Editing a nanobody against a DUF2283 domain-containing protein

The binder, a nanobody (VHH), covered a stretch of the target's strands and the loops beside them, a surface where hydrophobic side chains lay among many acidic ones.

Target sequence: MEKKMKFFFDKEGDILDISLGEPEEATSNEIGDDIIIRMNAENEIVGVTVLNFEKRFEKSKIEEDLPLYAKFSLIQS

Starting nanobody: EVQLVESGGGLVQAGGSLRLSCAASGRTFSILAMGWFRQAPGKERTFVARIMWKSGTTYYADSVKGRFTISRDNAKNTVYLQMNSLKPEDTAIYYCAALASDSTSSPSLYWGQGTQVTVSS

Structure prediction before any mutation:
């Protein structure tokens, strides 16, 4: 199921949130490394919250892995 | 809504100790993580410590590692910061923060009003 992606960054808390689709009931679970995923009743990922986000790029580090796979489609206008 | 109430701040001599507490309350919510930030006059608010609520995993800023210990009491929705070997540079307003959600939206970050910690030499 394709869902529109939104990003939100809380700079004071250093938190990046990625939301997929419209708000819906979901359960949040820690998956390690300061990452929390939200899953709906159909076990679809509907959000990802990354804590300590900017901190991960100190000391000239330029990339980080998320333990997720994704398939993207361009939203046609 | 989540409301956070800090306590335990005060004046202490260098080398001393203080214990901060922060209790979360409010309507239906799940706490995902809680932590502490601090802000010295004229400076940006900076990270001090965080505890992941389910696992109890802790994270500390380098400047406090080994001196501060974060802990929580899940039953009371309360996080604690034990501050030992305090230094004048630890002087700041300490803010409690909680990452919480009501199960239908993205988690939100909530802040307390802050409690002053002053370390005299």
């Amino acid at each position: 199921m394709e869902k529109k992606m939104k990003f939100f960054f809380d700079k004071e808390g250093d938190i990046l949130d990625i939301s997929l689709g419209e708000p819906e009931e979901a359960t949040s679970n820690e998956i390690g490394d300061d990452i929390i995923i939200r899953m709906n009743a159909e076990n679809e990922i509907v959000g990802v919250t990354v804590l300590n986000f900017e901190k991960r790029f100190e000391k000239s580090k330029i990339e980080e892995d998320l333990p997720l796979y994704a398939k993207f489609s361009l939203i046609q206008s | 809504e989540v409301q956070l109430v800090e306590s335990g701040g005060g004046l202490v001599q260098a080398g001393g100790s203080l214990r901060l507490s922060c209790a979360a309350s409010g309507r239906t919510f799940s706490i995902l993580a809680m932590g502490w930030f601090r802000q010295a006059p004229g400076k940006e608010r900076t990270f001090v410590a965080r505890i992941m609520w389910k696992s109890g995993t802790t994270y500390y800023a380098d400047s406090v590692k080994g001196r501060f210990t974060i802990s929580r009491d899940n039953a009371k929705n309360t996080v604690y910061l034990q501050m030992n070997s305090l230094k004048p540079e630890d002087t700041a307003i300490y803010y409690c923060a909680a990452l919480a959600s009501d199960s239908t939206s993205s988690p939100s970050l909530y802040w307390g009003q802050g409690t002053q910690v002053t370390v005299s030499s």

Numbering runs sequentially along each chain, without an antibody scheme. All structures and outcomes here came from computational prediction, and none was measured. Each step edited the current lead, initially the starting nanobody, and was compared with it.

Step 1. P107L replaced a CDR3 proline that rested against the target's Arg38. Set beside the current lead, the variant was predicted to bind about the same, so it was not kept. Leucine still met Arg38 and also reached the target's Thr49. The site apparently had room for a larger nonpolar side chain without rewarding it.

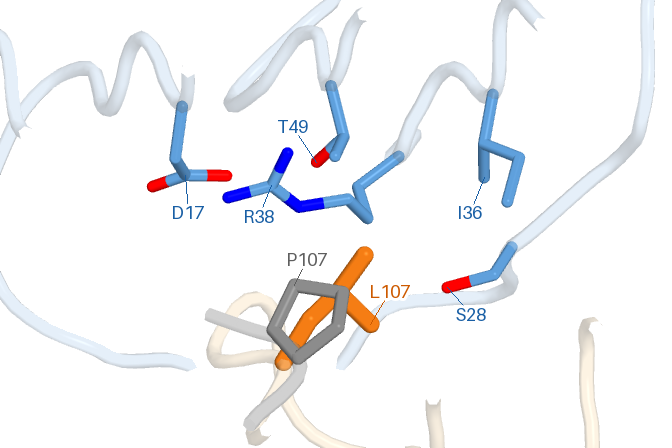
P107L with target Asp17, Arg38 and Thr49, showing the old side chain in gray, the new one in orange and target residues in blue. Only one of the repeated predictions is pictured each time, with dashes for its possible hydrogen bonds; a bond that most other predictions lack is treated as absent in the text.

Step 2. T104G and P107I both fell in CDR3, where Thr104 grazed the target's Pro23, Glu24 and Glu25, and Pro107 met its Arg38. In a word, the prediction was neutral, and the lead stayed. Ile107 lay against target Asp17 and Arg38. The binder's Ser105 gained a hydrogen bond to the target's Glu24 backbone while Ser103 lost its bond to Ala26, perhaps an even trade.

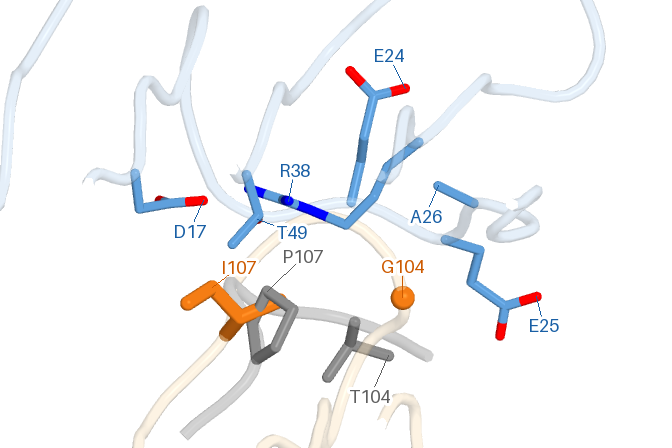
T104G and P107I with target Asp17, Glu24, Ala26 and Arg38.

Step 3. A33G, Y59L and L109I made one edit per CDR. Ala33 had brushed target Leu51, Tyr59 had leaned on Asp34, and Leu109 on Ile15. Relative to the current lead, predicted binding was about the same, and none was kept. Gly33 had no steady contact and Leu59 only faint ones, while Ile109 added target Asp10. Small losses and gains may have cancelled.

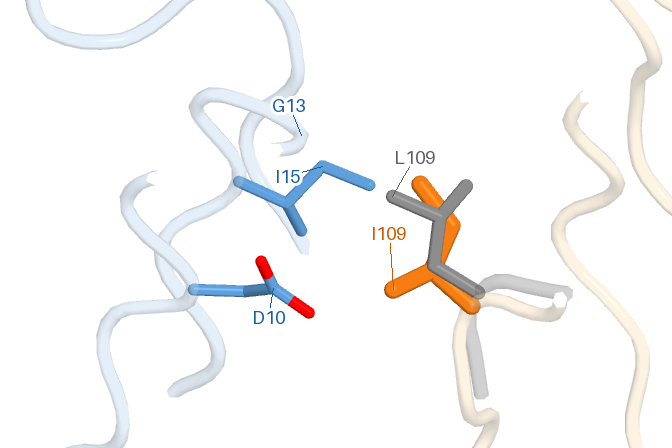
L109I with target Asp10, Gly13 and Ile15.

Step 4. S106K replaced a CDR3 serine that hydrogen-bonded to the target's Asp17, Ser19 and Arg38. The variant was predicted to bind tighter and became the current lead. Lysine gave up those bonds and lay against target Phe8 and Asp17, while the binder's Thr104 gained a backbone bond with target Glu24. Lysine's long carbon chain probably suited the aromatic ring, and its charge the acidic surroundings, although no salt bridge appeared.

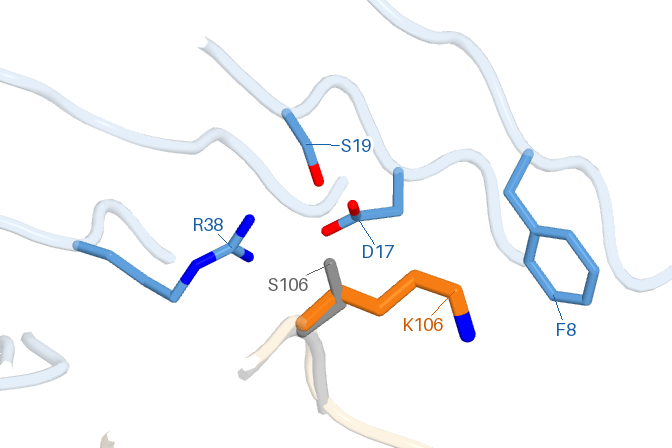
S106K with target Phe8, Asp17, Ser19 and Arg38.

Step 5. R50T replaced a CDR2 arginine that formed a salt bridge with target Asp34 and touched Leu51. The computed verdict was neutral, so the lead was unchanged. Threonine only skimmed Leu51, and the binder's Lys54 gained a bond to the target's Ser28 backbone. The salt bridge seemed dispensable, possibly because pairing charges barely repays the cost of stripping water from them.

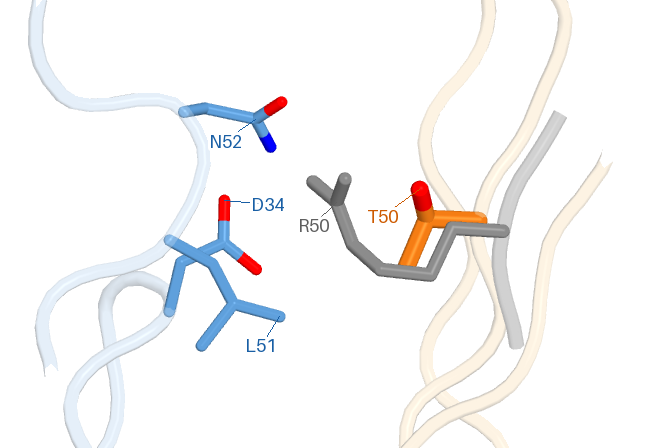
R50T with target Asp34, Leu51 and Asn52.

Step 6. M52N, S103V and L109Y came together. In CDR2, Met52 had nestled against target Glu30, Ile36 and Leu51; Ser103 had bonded backbone to backbone with Ala26; and Leu109 had touched Asp10 and Ile15. The variant was predicted to bind worse than the current lead and was dropped. Val103 kept its bond and Tyr109 still met Ile15. Asn52 bonded to Glu30 but left the hydrophobic pair, and the binder's Lys54 and Ser55 lost their Glu30 bonds. That suggested disruption in CDR2, though no edit was isolated.

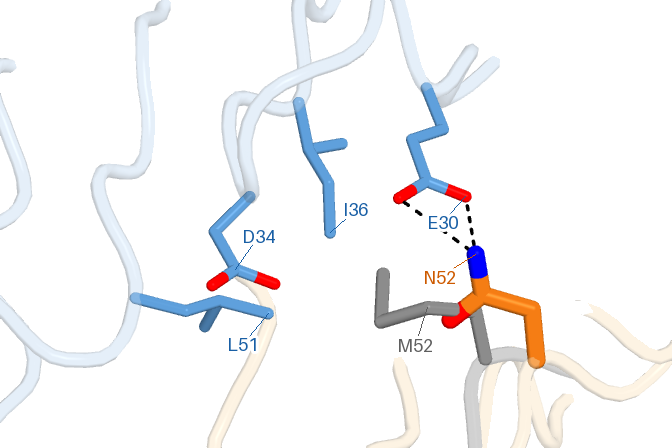
M52N with target Glu30, Asp34, Ile36 and Leu51.

Step 7. K54I, S103Y and K106E changed Lys54, which had a backbone hydrogen bond to target Glu30, Ser103, bonded to Ala26, and Lys106, which lay on Phe8 and Asp17. Predicted binding was far weaker, and the variant was discarded. The model could not place it reliably, so there were no contacts to interpret. Charge repulsion or tyrosine's bulk could have contributed.

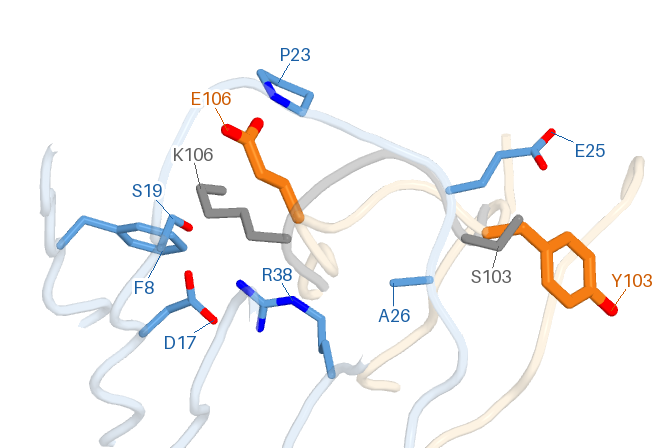
S103Y and K106E with target Phe8, Asp17, Glu25 and Ala26.

Step 8. S103G and K106E again changed the serine bonded to target Ala26 and the lysine against Phe8 and Asp17. The one-word prediction was worse, and the lead stood. Gly103 preserved the backbone bond. Glu106 left Phe8 and Asp17 for Pro23 and a salt bridge with the target's Lys6, and the binder's Thr104 lost its Glu24 bond. The new charge pair apparently could not make up for what was lost.

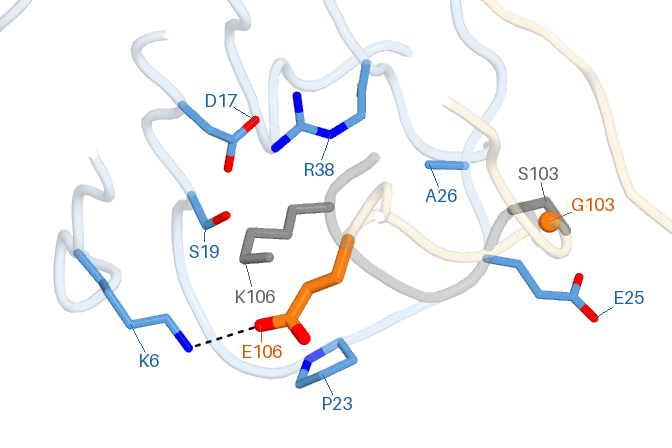
S103G and K106E with target Lys6, Asp17, Pro23 and Ala26.

Step 9. T104S and K106S trimmed the threonine whose backbone bonded to target Glu24 and the lysine against Phe8 and Asp17. Relative to the current lead, the pair was expected to bind worse and was not kept. Ser106 recovered its original hydrogen bonds, but Ser104 made only glancing contact. This largely undid step 4, suggesting that extra hydrogen bonds need not mean a better fit.

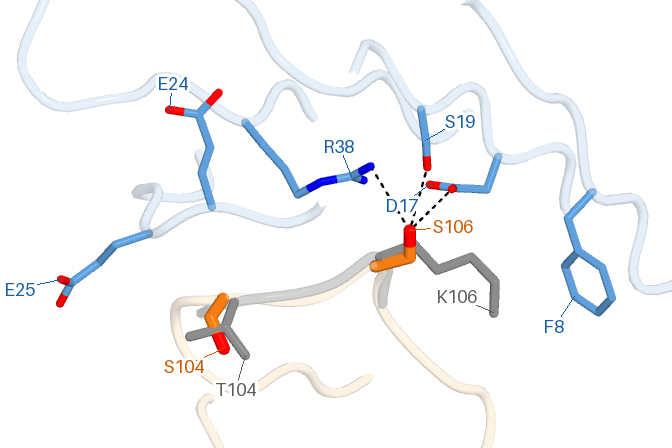
T104S and K106S with target Phe8, Asp17, Ser19, Glu24 and Arg38.

Step 10. S105E changed a CDR3 serine that hardly reached the target's Pro23 and Arg38. The variant and the current lead were predicted to bind about equally, so the lead remained. Glutamate was just as loosely engaged and formed no salt bridge with Arg38, which probably explained why its charge mattered little.

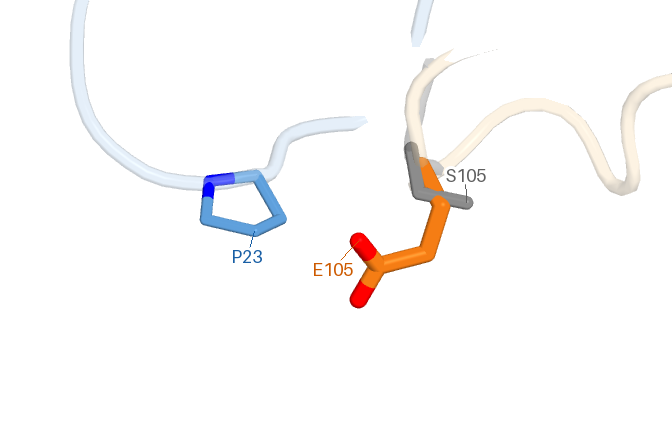
S105E with target Pro23.

Step 11. Y59W, S103G and S105G replaced the tyrosine on target Asp34, the serine bonded to Ala26 and the serine skirting Pro23 and Arg38. Summed up in a word, the prediction was better, and all three entered the current lead. Trp59 settled on target Asn52, and Gly103 kept its bond. Gly105 took over the backbone bond to Glu24 from the binder's Thr104 and made another to Arg38. Glycine can adopt backbone angles that strain other residues, which may have let the loop fit closer, but this step could not apportion credit.

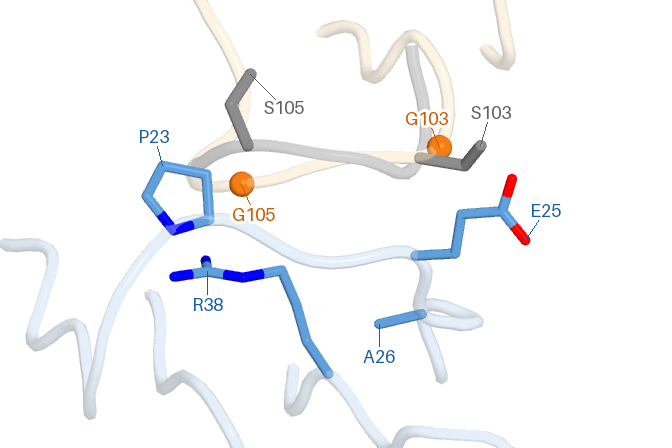
S103G and S105G with target Pro23, Glu25, Ala26 and Arg38.

Step 12. R50T and T104F replaced the arginine paired with target Asp34 and the threonine now resting on Pro23 and Glu24. Against the current lead, the variant was predicted to bind better, and it took over. Thr50 hydrogen-bonded to target Asn52, while Phe104 spread across Pro23, Glu24 and Glu25. An aromatic ring can cover proline and the carbon stems of glutamates well. R50T alone had been neutral, which pointed toward Phe104, but that comparison predated the neighboring Trp59.

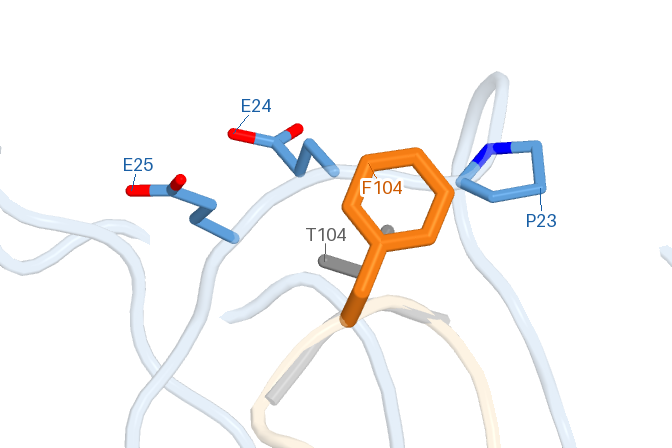
T104F with target Pro23, Glu24 and Glu25.

Step 13. G105S restored serine where glycine's backbone bonded to target Glu24 and Arg38. The variant was computed to bind more weakly, so glycine stayed. Both bonds vanished, and the binder's Met52 and Pro107 lost contact with target Leu51 and Thr49, respectively. This single edit showed that Gly105 mattered in this lead, probably by permitting a loop shape that serine disfavored.

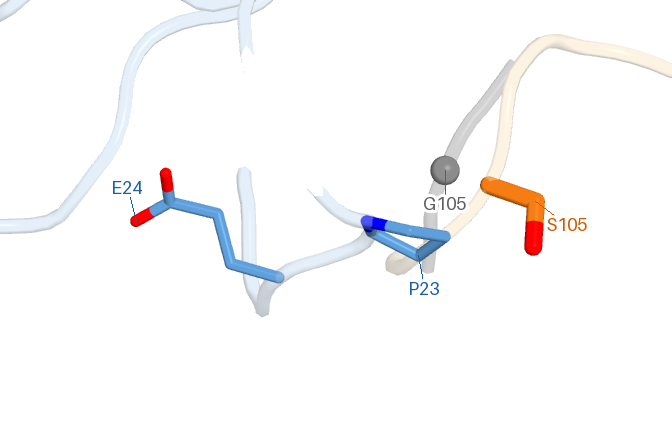
G105S with target Pro23 and Glu24.

Step 14. P107Q replaced the proline now lying against target Arg38 and Thr49. The predicted result was far worse, and the edit was rejected. Glutamine hydrogen-bonded to target Ser28 and Thr49, yet the binder's Met52, Leu99 and Phe104 lost their respective contacts with Leu51, Ile15 and Pro23. Leucine and isoleucine had been tolerated in the starting design, so accommodating a polar amide may have been the trouble, though the remodelled loop might also have come to depend on proline.

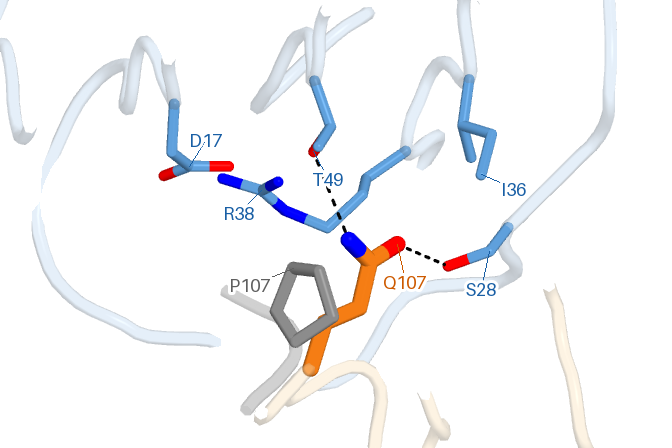
P107Q with target Ser28, Ile36, Arg38 and Thr49.

Step 15. F104S and K106E removed the ring covering target Pro23 to Glu25 and the lysine against Phe8 and Asp17. Relative to the current lead, expected binding was far worse, and neither was kept. Ser104 made a backbone bond to Glu24 as the binder's Gly105 lost its own, and Glu106 was left with marginal contacts. Lost packing and a negative charge near Asp17 probably both contributed.

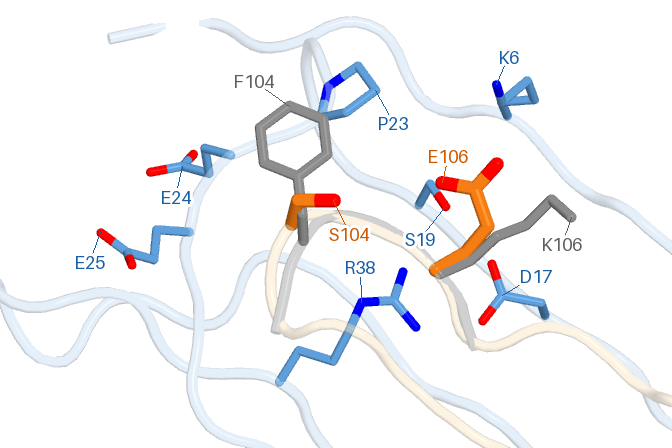
F104S and K106E with target Asp17, Pro23, Glu24 and Glu25.

Step 16. M52N and G105W changed the methionine against target Glu30, Asp34, Ile36 and Leu51, and the glycine bonded to Glu24 and Arg38. The variant was predicted to bind far more weakly, leaving the lead in place. Asn52 bonded to Glu30 and Asp34 but abandoned the hydrophobic pair. Trp105 touched Pro23 at the expense of both backbone bonds, and the binder's Lys65 came near the like-charged target Lys59. Either edit could have done the damage.

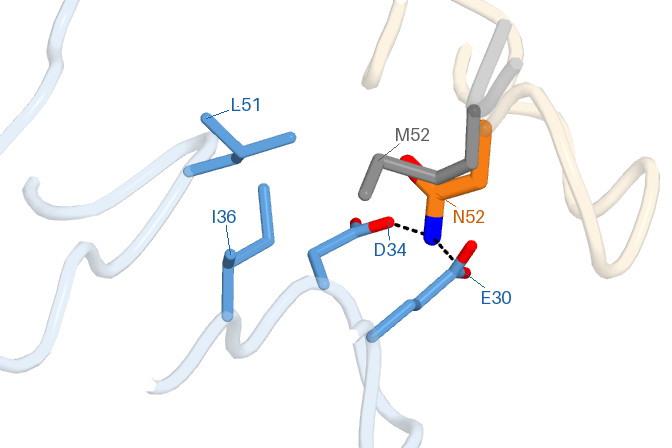
M52N with target Glu30, Asp34, Ile36 and Leu51.

Step 17. S55D, G103L and L109Y replaced the CDR2 serine bonded to target Glu30, the glycine bonded to Ala26 and the leucine on Ile15. In short, the prediction was far worse, and the variant was set aside. No trustworthy binding arrangement emerged. Aspartate beside Glu30 might have been repelled, but the two bulkier substitutions could also have been responsible.

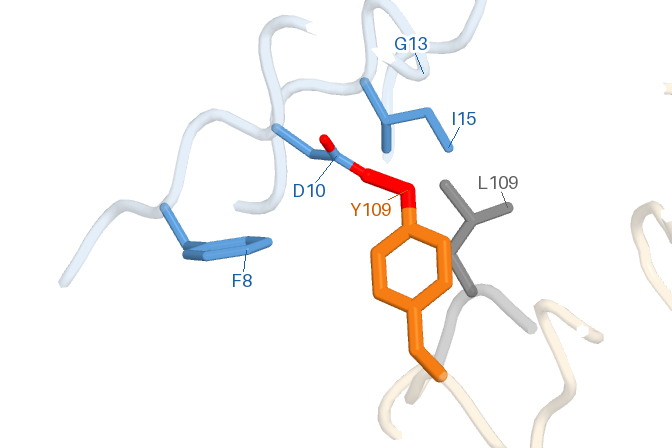
L109Y with target Phe8, Asp10, Gly13 and Ile15.

The best design overall came from step 12 and carried R50T, Y59W, S103G, T104F, S105G and S106K. It was predicted to bind far better than the start, with a confidently modelled interface.

Final nanobody: EVQLVESGGGLVQAGGSLRLSCAASGRTFSILAMGWFRQAPGKERTFVATIMWKSGTTWYADSVKGRFTISRDNAKNTVYLQMNSLKPEDTAIYYCAALASDGFGKPSLYWGQGTQVTVSS

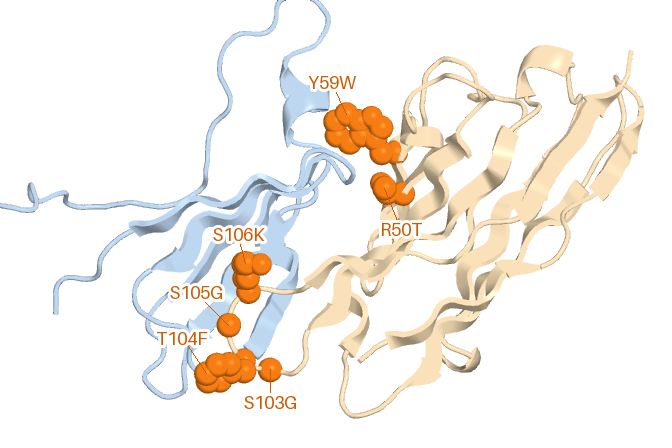
The final complex, with the target in pale blue, the binder in pale orange and side chains that differ from the start as orange spheres.

For this target, the predictions favored a CDR3 whose backbone bonded to the target's Glu24, Ala26 and Arg38. The clearest preferences, from single edits, were binder Gly105 for those bonds, Lys106 against target Phe8 and Asp17, and Pro107 against Arg38 and Thr49. Binder Gly103 and an aromatic Phe104 over target Pro23 to Glu25 were favored only in combination with other edits.

Outside CDR3, the favored design kept hydrophobic Met52 on the target's Ile36 and Leu51, and Lys54 and Ser55 bonded to its Glu30. Binder Thr50 and Trp59 met target Asn52, with the tryptophan also reaching Lys55 and Arg56.

The predictions argued against serine at binder position 105 in the finished loop and glutamine at 107. Less directly, they disfavored glutamate at 106, asparagine at 52, and combinations placing bulky residues at 103 and 109. New hydrogen bonds or salt bridges generally did not pay when they cost nonpolar packing or the loop's backbone fit.